CcdB is a bacterial toxin that poisons DNA gyrase. The site considered here is a patch of loops flanked by helices and strands, and the binder is a nanobody.

Target sequence: MRQFDVHRNLGTTRAGYPYLIVLQSSLFRESDRRVVIPLARTARRSPGNGQLHPVFEIEGQSCSLMTLDLLTVPTDRLGPLVTNLAAESDAIIAAVDWMMNRGFG

Starting binder: EVKLVESGGGLVQPGGSLRLSCAASGSTFSFKAAGWYRQTPGKQRDLVADIIDDSDANYGDSVKGRFTISRDNTKNTVYLQMNSLKPEDTAVYYCYGILPDNTEYWGQGTQVTVSS

Predicted complex (target, then binder):
Amino acid sequence: MRQFDVHRNLGTTRAGYPYLIVLQSSLFRESDRRVVIPLARTARRSPGNGQLHPVFEIEGQSCSLMTLDLLTVPTDRLGPLVTNLAAESDAIIAAVDWMMNRGFG
Amino acid sequence: EVKLVESGGGLVQPGGSLRLSCAASGSTFSFKAAGWYRQTPGKQRDLVADIIDDSDANYGDSVKGRFTISRDNTKNTVYLQMNSLKPEDTAVYYCYGILPDNTEYWGQGTQVTVSS
């Protein structure tokens, strides 16, 4: 399981959040839990929120990174790998940074 | 080694019912997740229903209230009860199962045709 891997969500929230993206570095792979952010289909935000909730294409659909819903999940709630978004890592890390360190306006 | 075999498809009139079955052969593994997708030609697959463990079921919006997913772990079989069928439900229905290690198995599909 690699950082920025996108998995199908097998948890109870999967109706609203079909995917989970792993933020946890592979250096911490010994844990039976993972730090993830859920992805929701067709999330639309007013201008000014795009840094906090960037949008990515997953299986041909627009999905929003729901950064404020960051959580830990047991590894058995992560389903099959769908894709990896390491190429988008700057936007993902920036969203987390806004949430945690810089605030959001 | 593990194969999923669907059965129960066929031709049915609008308003009718069908029950699909998906049985695992070759092994008696307990899937952590199982479910059904459907596909019409030229379109992407749509989730119809899934069930996690024994009881956490989720349904696509267009089938909620009409379809019921269930499983029988003693027979290693997943069922889809389809009631109040509509022409829009015409599709190939694929079952799938996910093992605890995330190995995923798919059936070859069964045709459901809803037509008068």

The site includes the target's L10, A15 and P80, along with the positively charged R8, R14 and R77. Numbering runs sequentially along each chain, not by an antibody scheme. All structures and effects of changes were predicted by computer, not measured. Each round modified the best design so far, called the template, and changed positions always belong to the binder.

Round 1 changed L to G at position 99 and N to G at position 102, both in CDR3. L99 had no stable contact, while N102 hydrogen-bonded to the target backbone at L78 and G79 and lay against G79 and P80. In predicted binding, this was a large step backward. No reliable binding arrangement emerged. Glycine cannot make side-chain hydrogen bonds, and two glycines may also have loosened the loop.

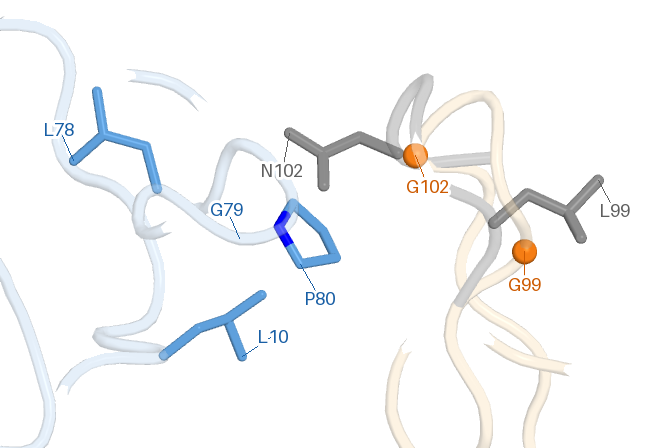
N to G at 102 and L to G at 99, with old side chains gray, new ones orange, and target L10, L78, G79 and P80 blue. In every panel, a dashed line is a polar contact in that particular model; the text goes by what most predictions agree on, which may be fewer bonds.

Round 2 changed A to H at position 33 in CDR1 and D to N at position 50 in CDR2. A33 had touched target L10, and D50 had formed a salt bridge with target R14. The modelled effect on binding was detrimental. The nanobody sat differently, with H33 against target G16 and Y17 and N50 grazing target R41. Added bulk, lost charge or both may have displaced it.

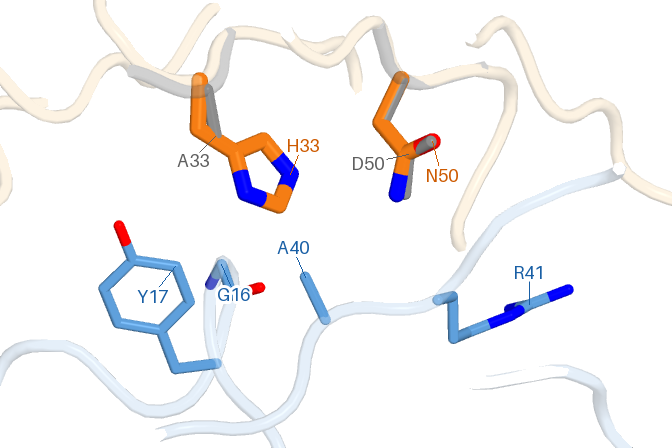
A to H at 33 and D to N at 50 near target G16, Y17 and R41, with the old binder overlaid on the new pose.

Round 3 changed D to Y at position 56 and N to S at position 58 in CDR2. D56 had held target R14 by a salt bridge and a backbone hydrogen bond, and N58 had touched target R14 and A15. The pair was predicted to underperform the template. Y56 kept only the hydrogen bond and S58 only the R14 contact. New packing between binder Q44 and target Q61 apparently did not compensate.

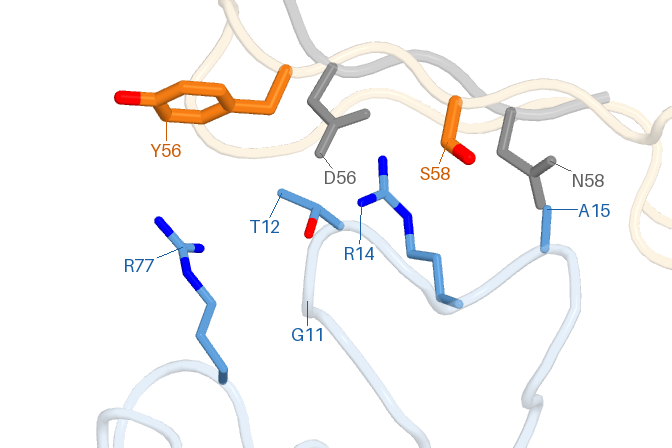
D to Y at 56 and N to S at 58, near target R14 and A15.

Round 4 changed A to D at position 33, against target L10, and A to S at position 57, which grazed target R14. The expected consequence was much weaker binding. The nanobody could not be placed with confidence, perhaps because burying a charge against leucine is costly.

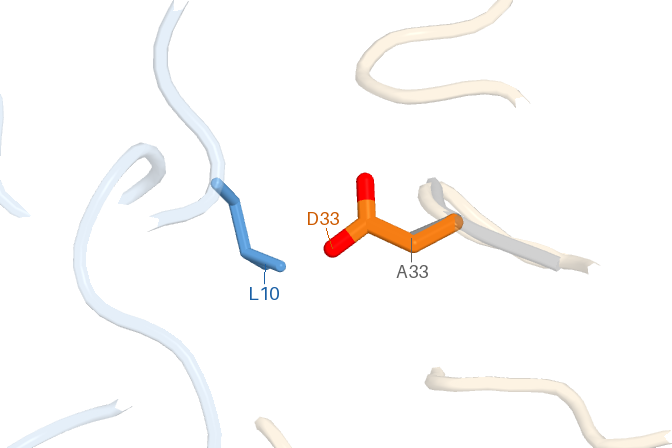
A to D at 33 beside target L10, overlaid on the template's pose.

Round 5 changed K to G at position 32 in CDR1 and E to M at position 104 in CDR3. K32 had touched target L10 and hydrogen-bonded to the backbone of target D76. E104 had paired with target R8 and rested on P80. For computed binding, this was a major setback. The binder's placement became uncertain, plausibly because two polar anchors were removed together.

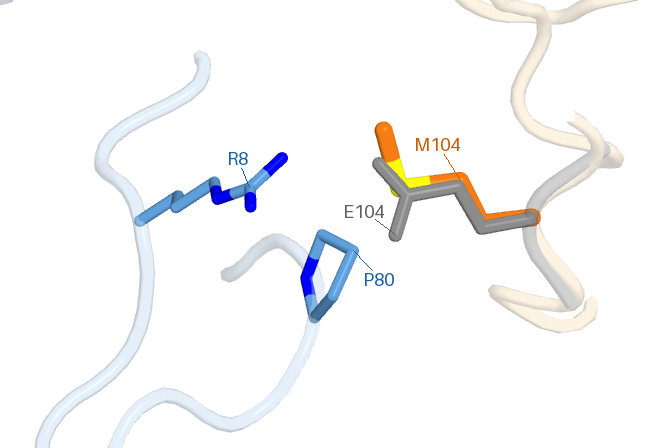
E to M at 104 near target R8 and P80, overlaid on the template's pose.

Round 6 changed A to L at position 33, against target L10, and S to G at position 55, which had no lasting contact. The predicted effect on binding was favorable, and this became the template. L33 still touched target L10, now joined there by binder I98, while binder D56 reached target T12. Leucine may have filled out a hydrophobic cluster, although G55, still without a partner, could have helped CDR2 turn.

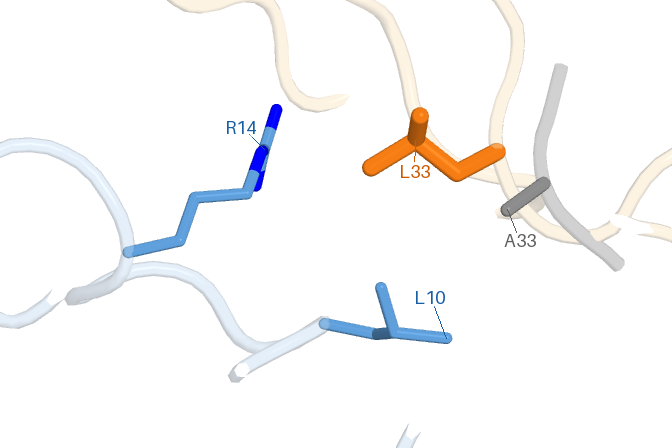
A to L at 33, near target L10 and R14.

Round 7 changed I to E at position 51, which grazed target R14, and N to F at position 58, then touching target A15. The variant was predicted to fall far short of the template. No dependable complex was found. Glutamate may have disturbed the nanobody's own packing, or phenylalanine may have crowded the interface.

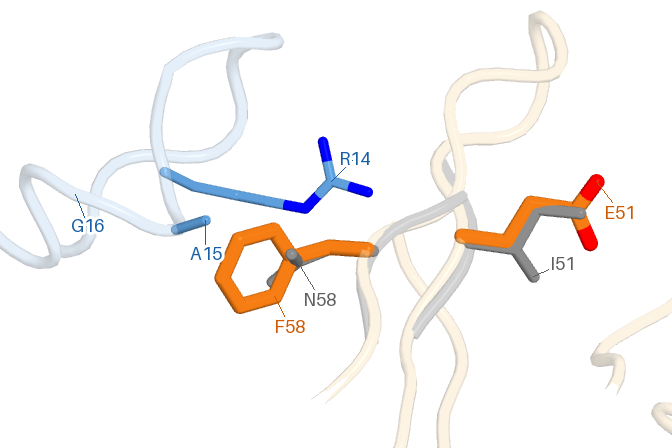
N to F at 58 and I to E at 51 near target R14, A15 and G16, overlaid on the template's pose.

Round 8 changed I to L at position 52 in CDR2 and I to E at position 98 in CDR3. I52 had lain against target G11 and R14, and I98 against target L10 and P80. The modelled consequence was greatly weakened binding. The binder had no clear orientation, and a charge between two nonpolar side chains is one possible cause.

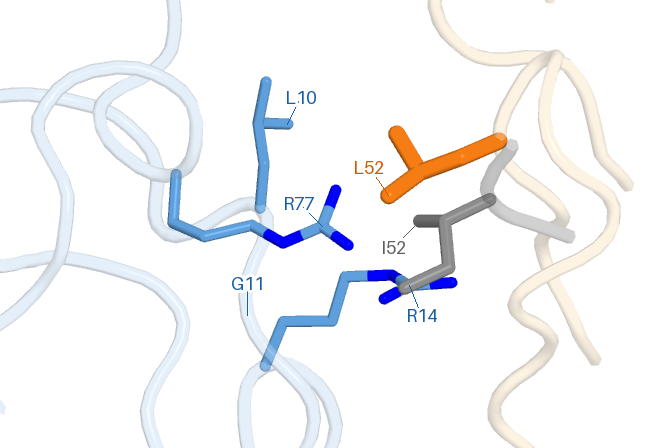
I to L at 52, near target L10, G11 and R14.

Round 9 changed L to V at position 33, against target L10, and I to M at position 52, against target G11 and R14. In predicted binding, this was a long step backward. V33 still touched target L10, and M52 met L10 and R14. However, binder D53 lost its salt bridge to target R77, and both contacts gained in round 6 disappeared. Shape evidently mattered, since both replacements were hydrophobic.

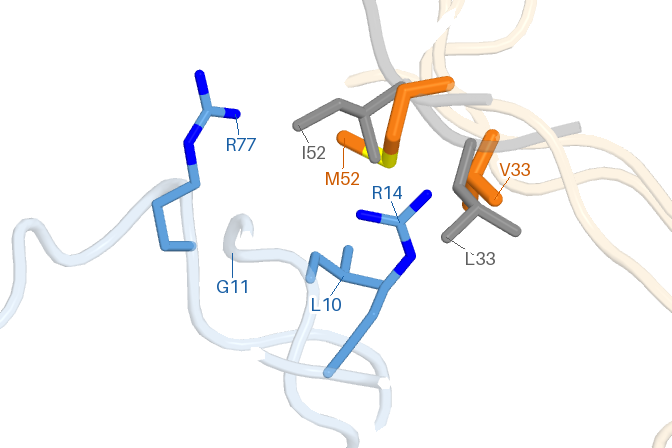
I to M at 52 and L to V at 33, near target L10, R14 and R77.

Round 10 changed D to W at position 50, a salt-bridge partner of target R14, and N to V at position 102, which bonded to the target backbone. The computed effect on binding was severely detrimental. No trustworthy arrangement resulted, probably because neither new side chain could reproduce those interactions.

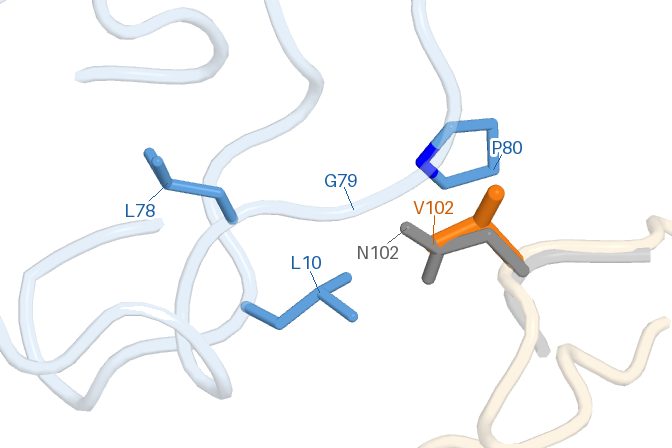
N to V at 102 near target L78, G79 and P80, overlaid on the template's pose.

Round 11 changed D to P at position 56, which engaged target T12 and R14, and N to L at position 102, beside target L78 to P80. The pair was expected to underperform the template. P56 only brushed R14, and L102 kept its packing without the hydrogen bonds. Nonpolar contacts shifted elsewhere, and the bridge to target R77 broke. Packing seemed a poor substitute for polar bonds.

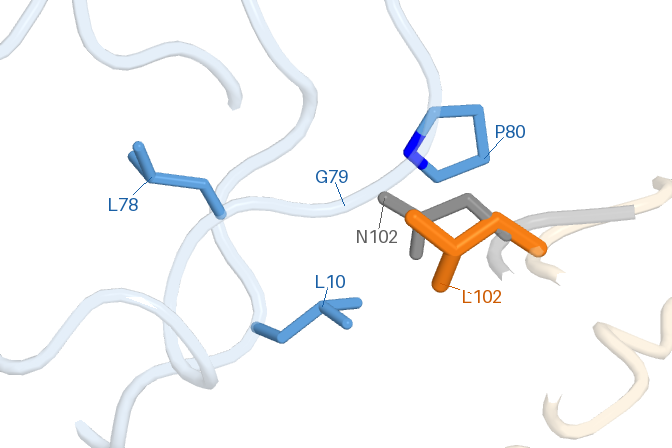
N to L at 102, near target L78, G79 and P80.

Round 12 changed D to Q at position 53, the partner of target R77, and N to S at position 102, bonded to target L78 and G79. The predicted consequence was much weaker binding. Q53 made no stable contact, and S102 merely skimmed the target loop. Glutamine lacks the charge, and serine probably lacked the reach.

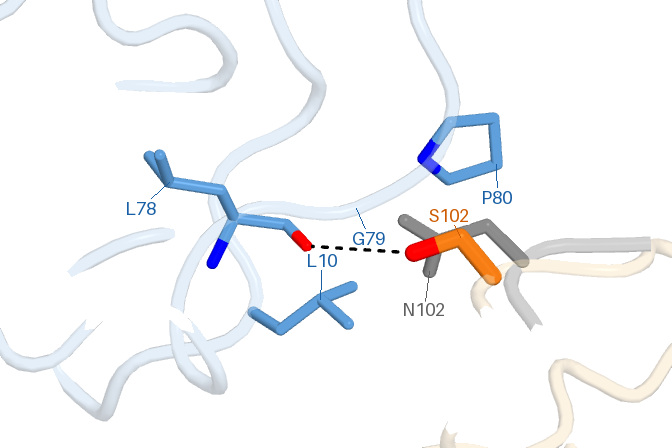
N to S at 102, near target L78, G79 and P80.

Round 13 changed L back to A at position 33, against target L10, and N to V at position 58, against target A15. In modelled binding, this was a step backward. Both contacts persisted and V58 also met target R14, but binder D56 left target T12. The result fits a benefit from leucine at 33 without isolating it.

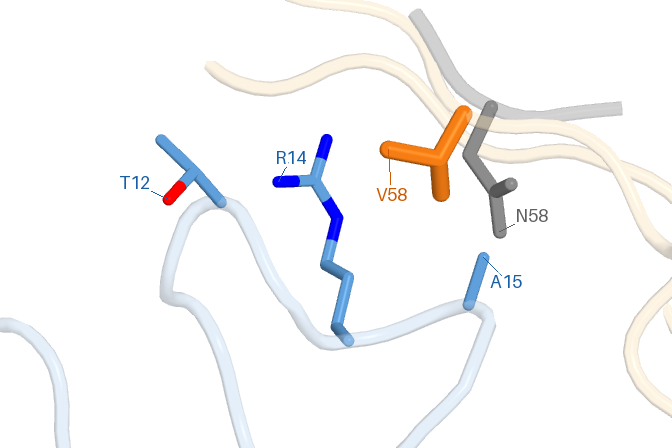
N to V at 58, near target T12, R14 and A15.

Round 14 changed I to L at position 52, against target G11 and R14, and N to G at position 102, beside target L78 to P80. The expected effect on binding was strongly detrimental. L52 retained only R14, and G102 scarcely reached P80. Target R77 lost its salt bridge and lay close to binder K32, where like charges probably repelled.

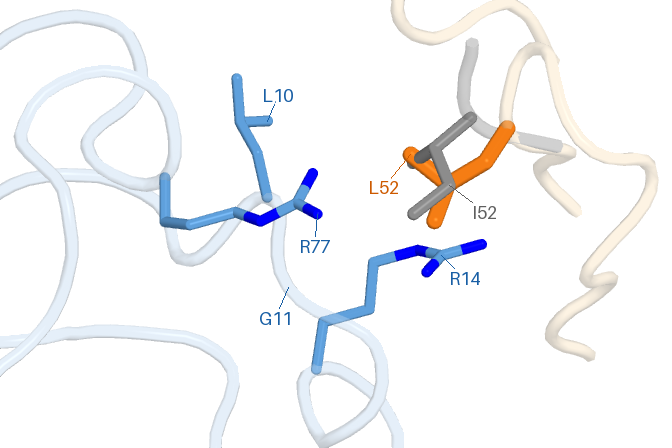
I to L at 52, near target G11, R14 and R77.

Round 15 changed A to E at position 57, which grazed target R14, and N to A at position 58, against target A15. The variant was predicted to outperform the template and replaced it. A58 rested on target R14, E57 only brushed it, and binder I98 left target L10. These contacts do not clearly explain the gain, though extra negative charge near an arginine may have helped.

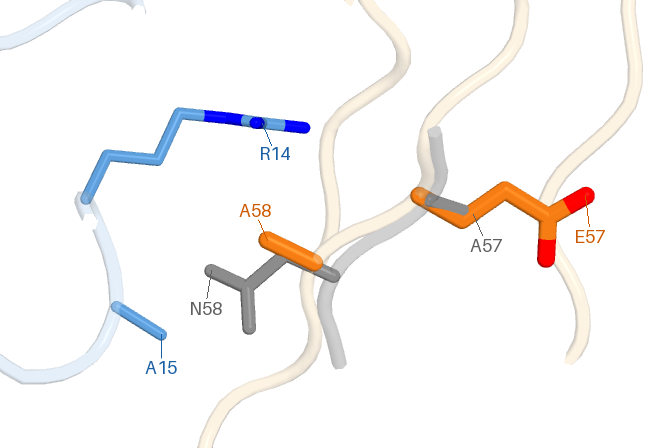
N to A at 58 and A to E at 57, near target R14 and A15.

Round 16 changed D to E at position 50, paired with target R14, and N to E at position 102, bonded to target L78 and G79. The computed consequence was weakened binding. E50 kept the salt bridge, whereas E102 kept only packing contacts. A likely reason is that a carboxylate, unlike an amide, cannot donate hydrogen bonds to backbone carbonyls.

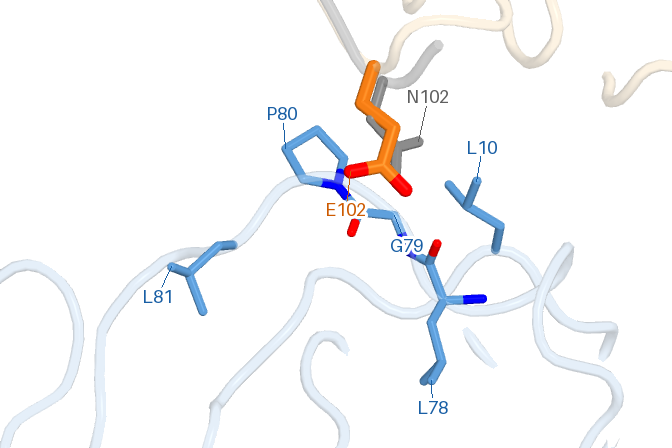
N to E at 102, near target L78, G79 and P80.

Round 17 changed D to T at position 54 in CDR2 and L to S at position 99 in CDR3, neither in regular contact with the target. In predicted binding, this was an improvement, and both changes were kept. T54 grazed target R77, S99 remained unengaged, and binder Q44 gained a hydrogen bond to target Q61. The benefit may have been indirect.

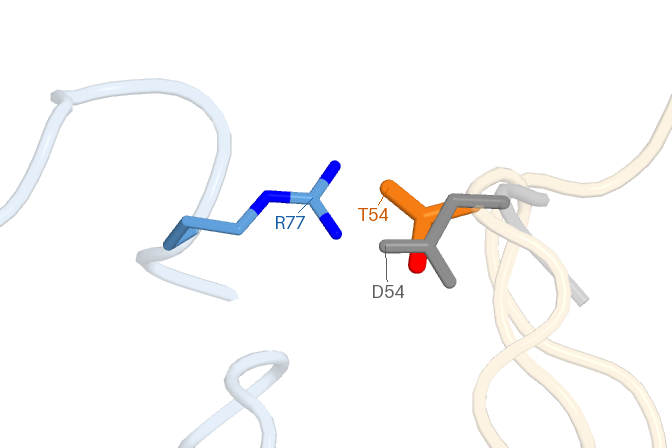
D to T at 54, near target R77.

The best design combined the changes of rounds 6, 15 and 17. Its interface was modelled with confidence, and its predicted binding was far better than at the start.

Final binder: EVKLVESGGGLVQPGGSLRLSCAASGSTFSFKLAGWYRQTPGKQRDLVADIIDTGDEAYGDSVKGRFTISRDNTKNTVYLQMNSLKPEDTAVYYCYGISPDNTEYWGQGTQVTVSS

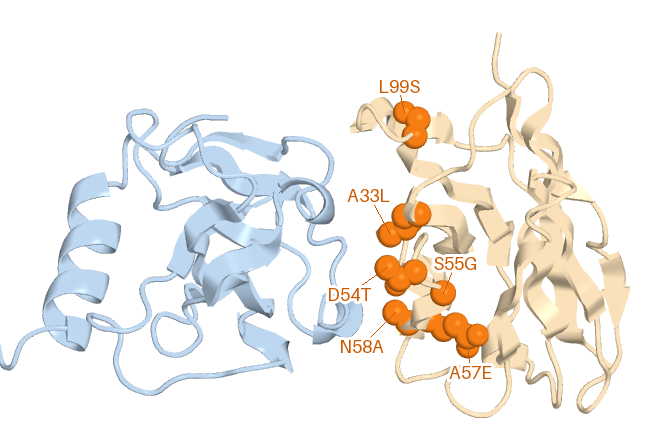
The final complex, with the target pale blue, the binder pale orange and side chains that differ from the start as orange spheres.

The predictions favor a binder that meets this target's arginines with acidic side chains: D50 and D56 for target R14, D53 for target R77, E104 for target R8, and framework D61 for target R44. They favor well-fitted nonpolar packing, with L33 beside K32 on target L10, I52 and A58 on target R14, and I98 on target P80. They also favor asparagine at 102 to bond with the target backbone, supported by hydrogen bonds from Q44 to target Q61 and from Y96 to target R8.

Because changes came in pairs, each single-position preference remains an inference. Still, the predictions argue against removing the salt-bridging acids, placing charge at 33 or 98, or replacing I52 or N102, even with a similar side chain.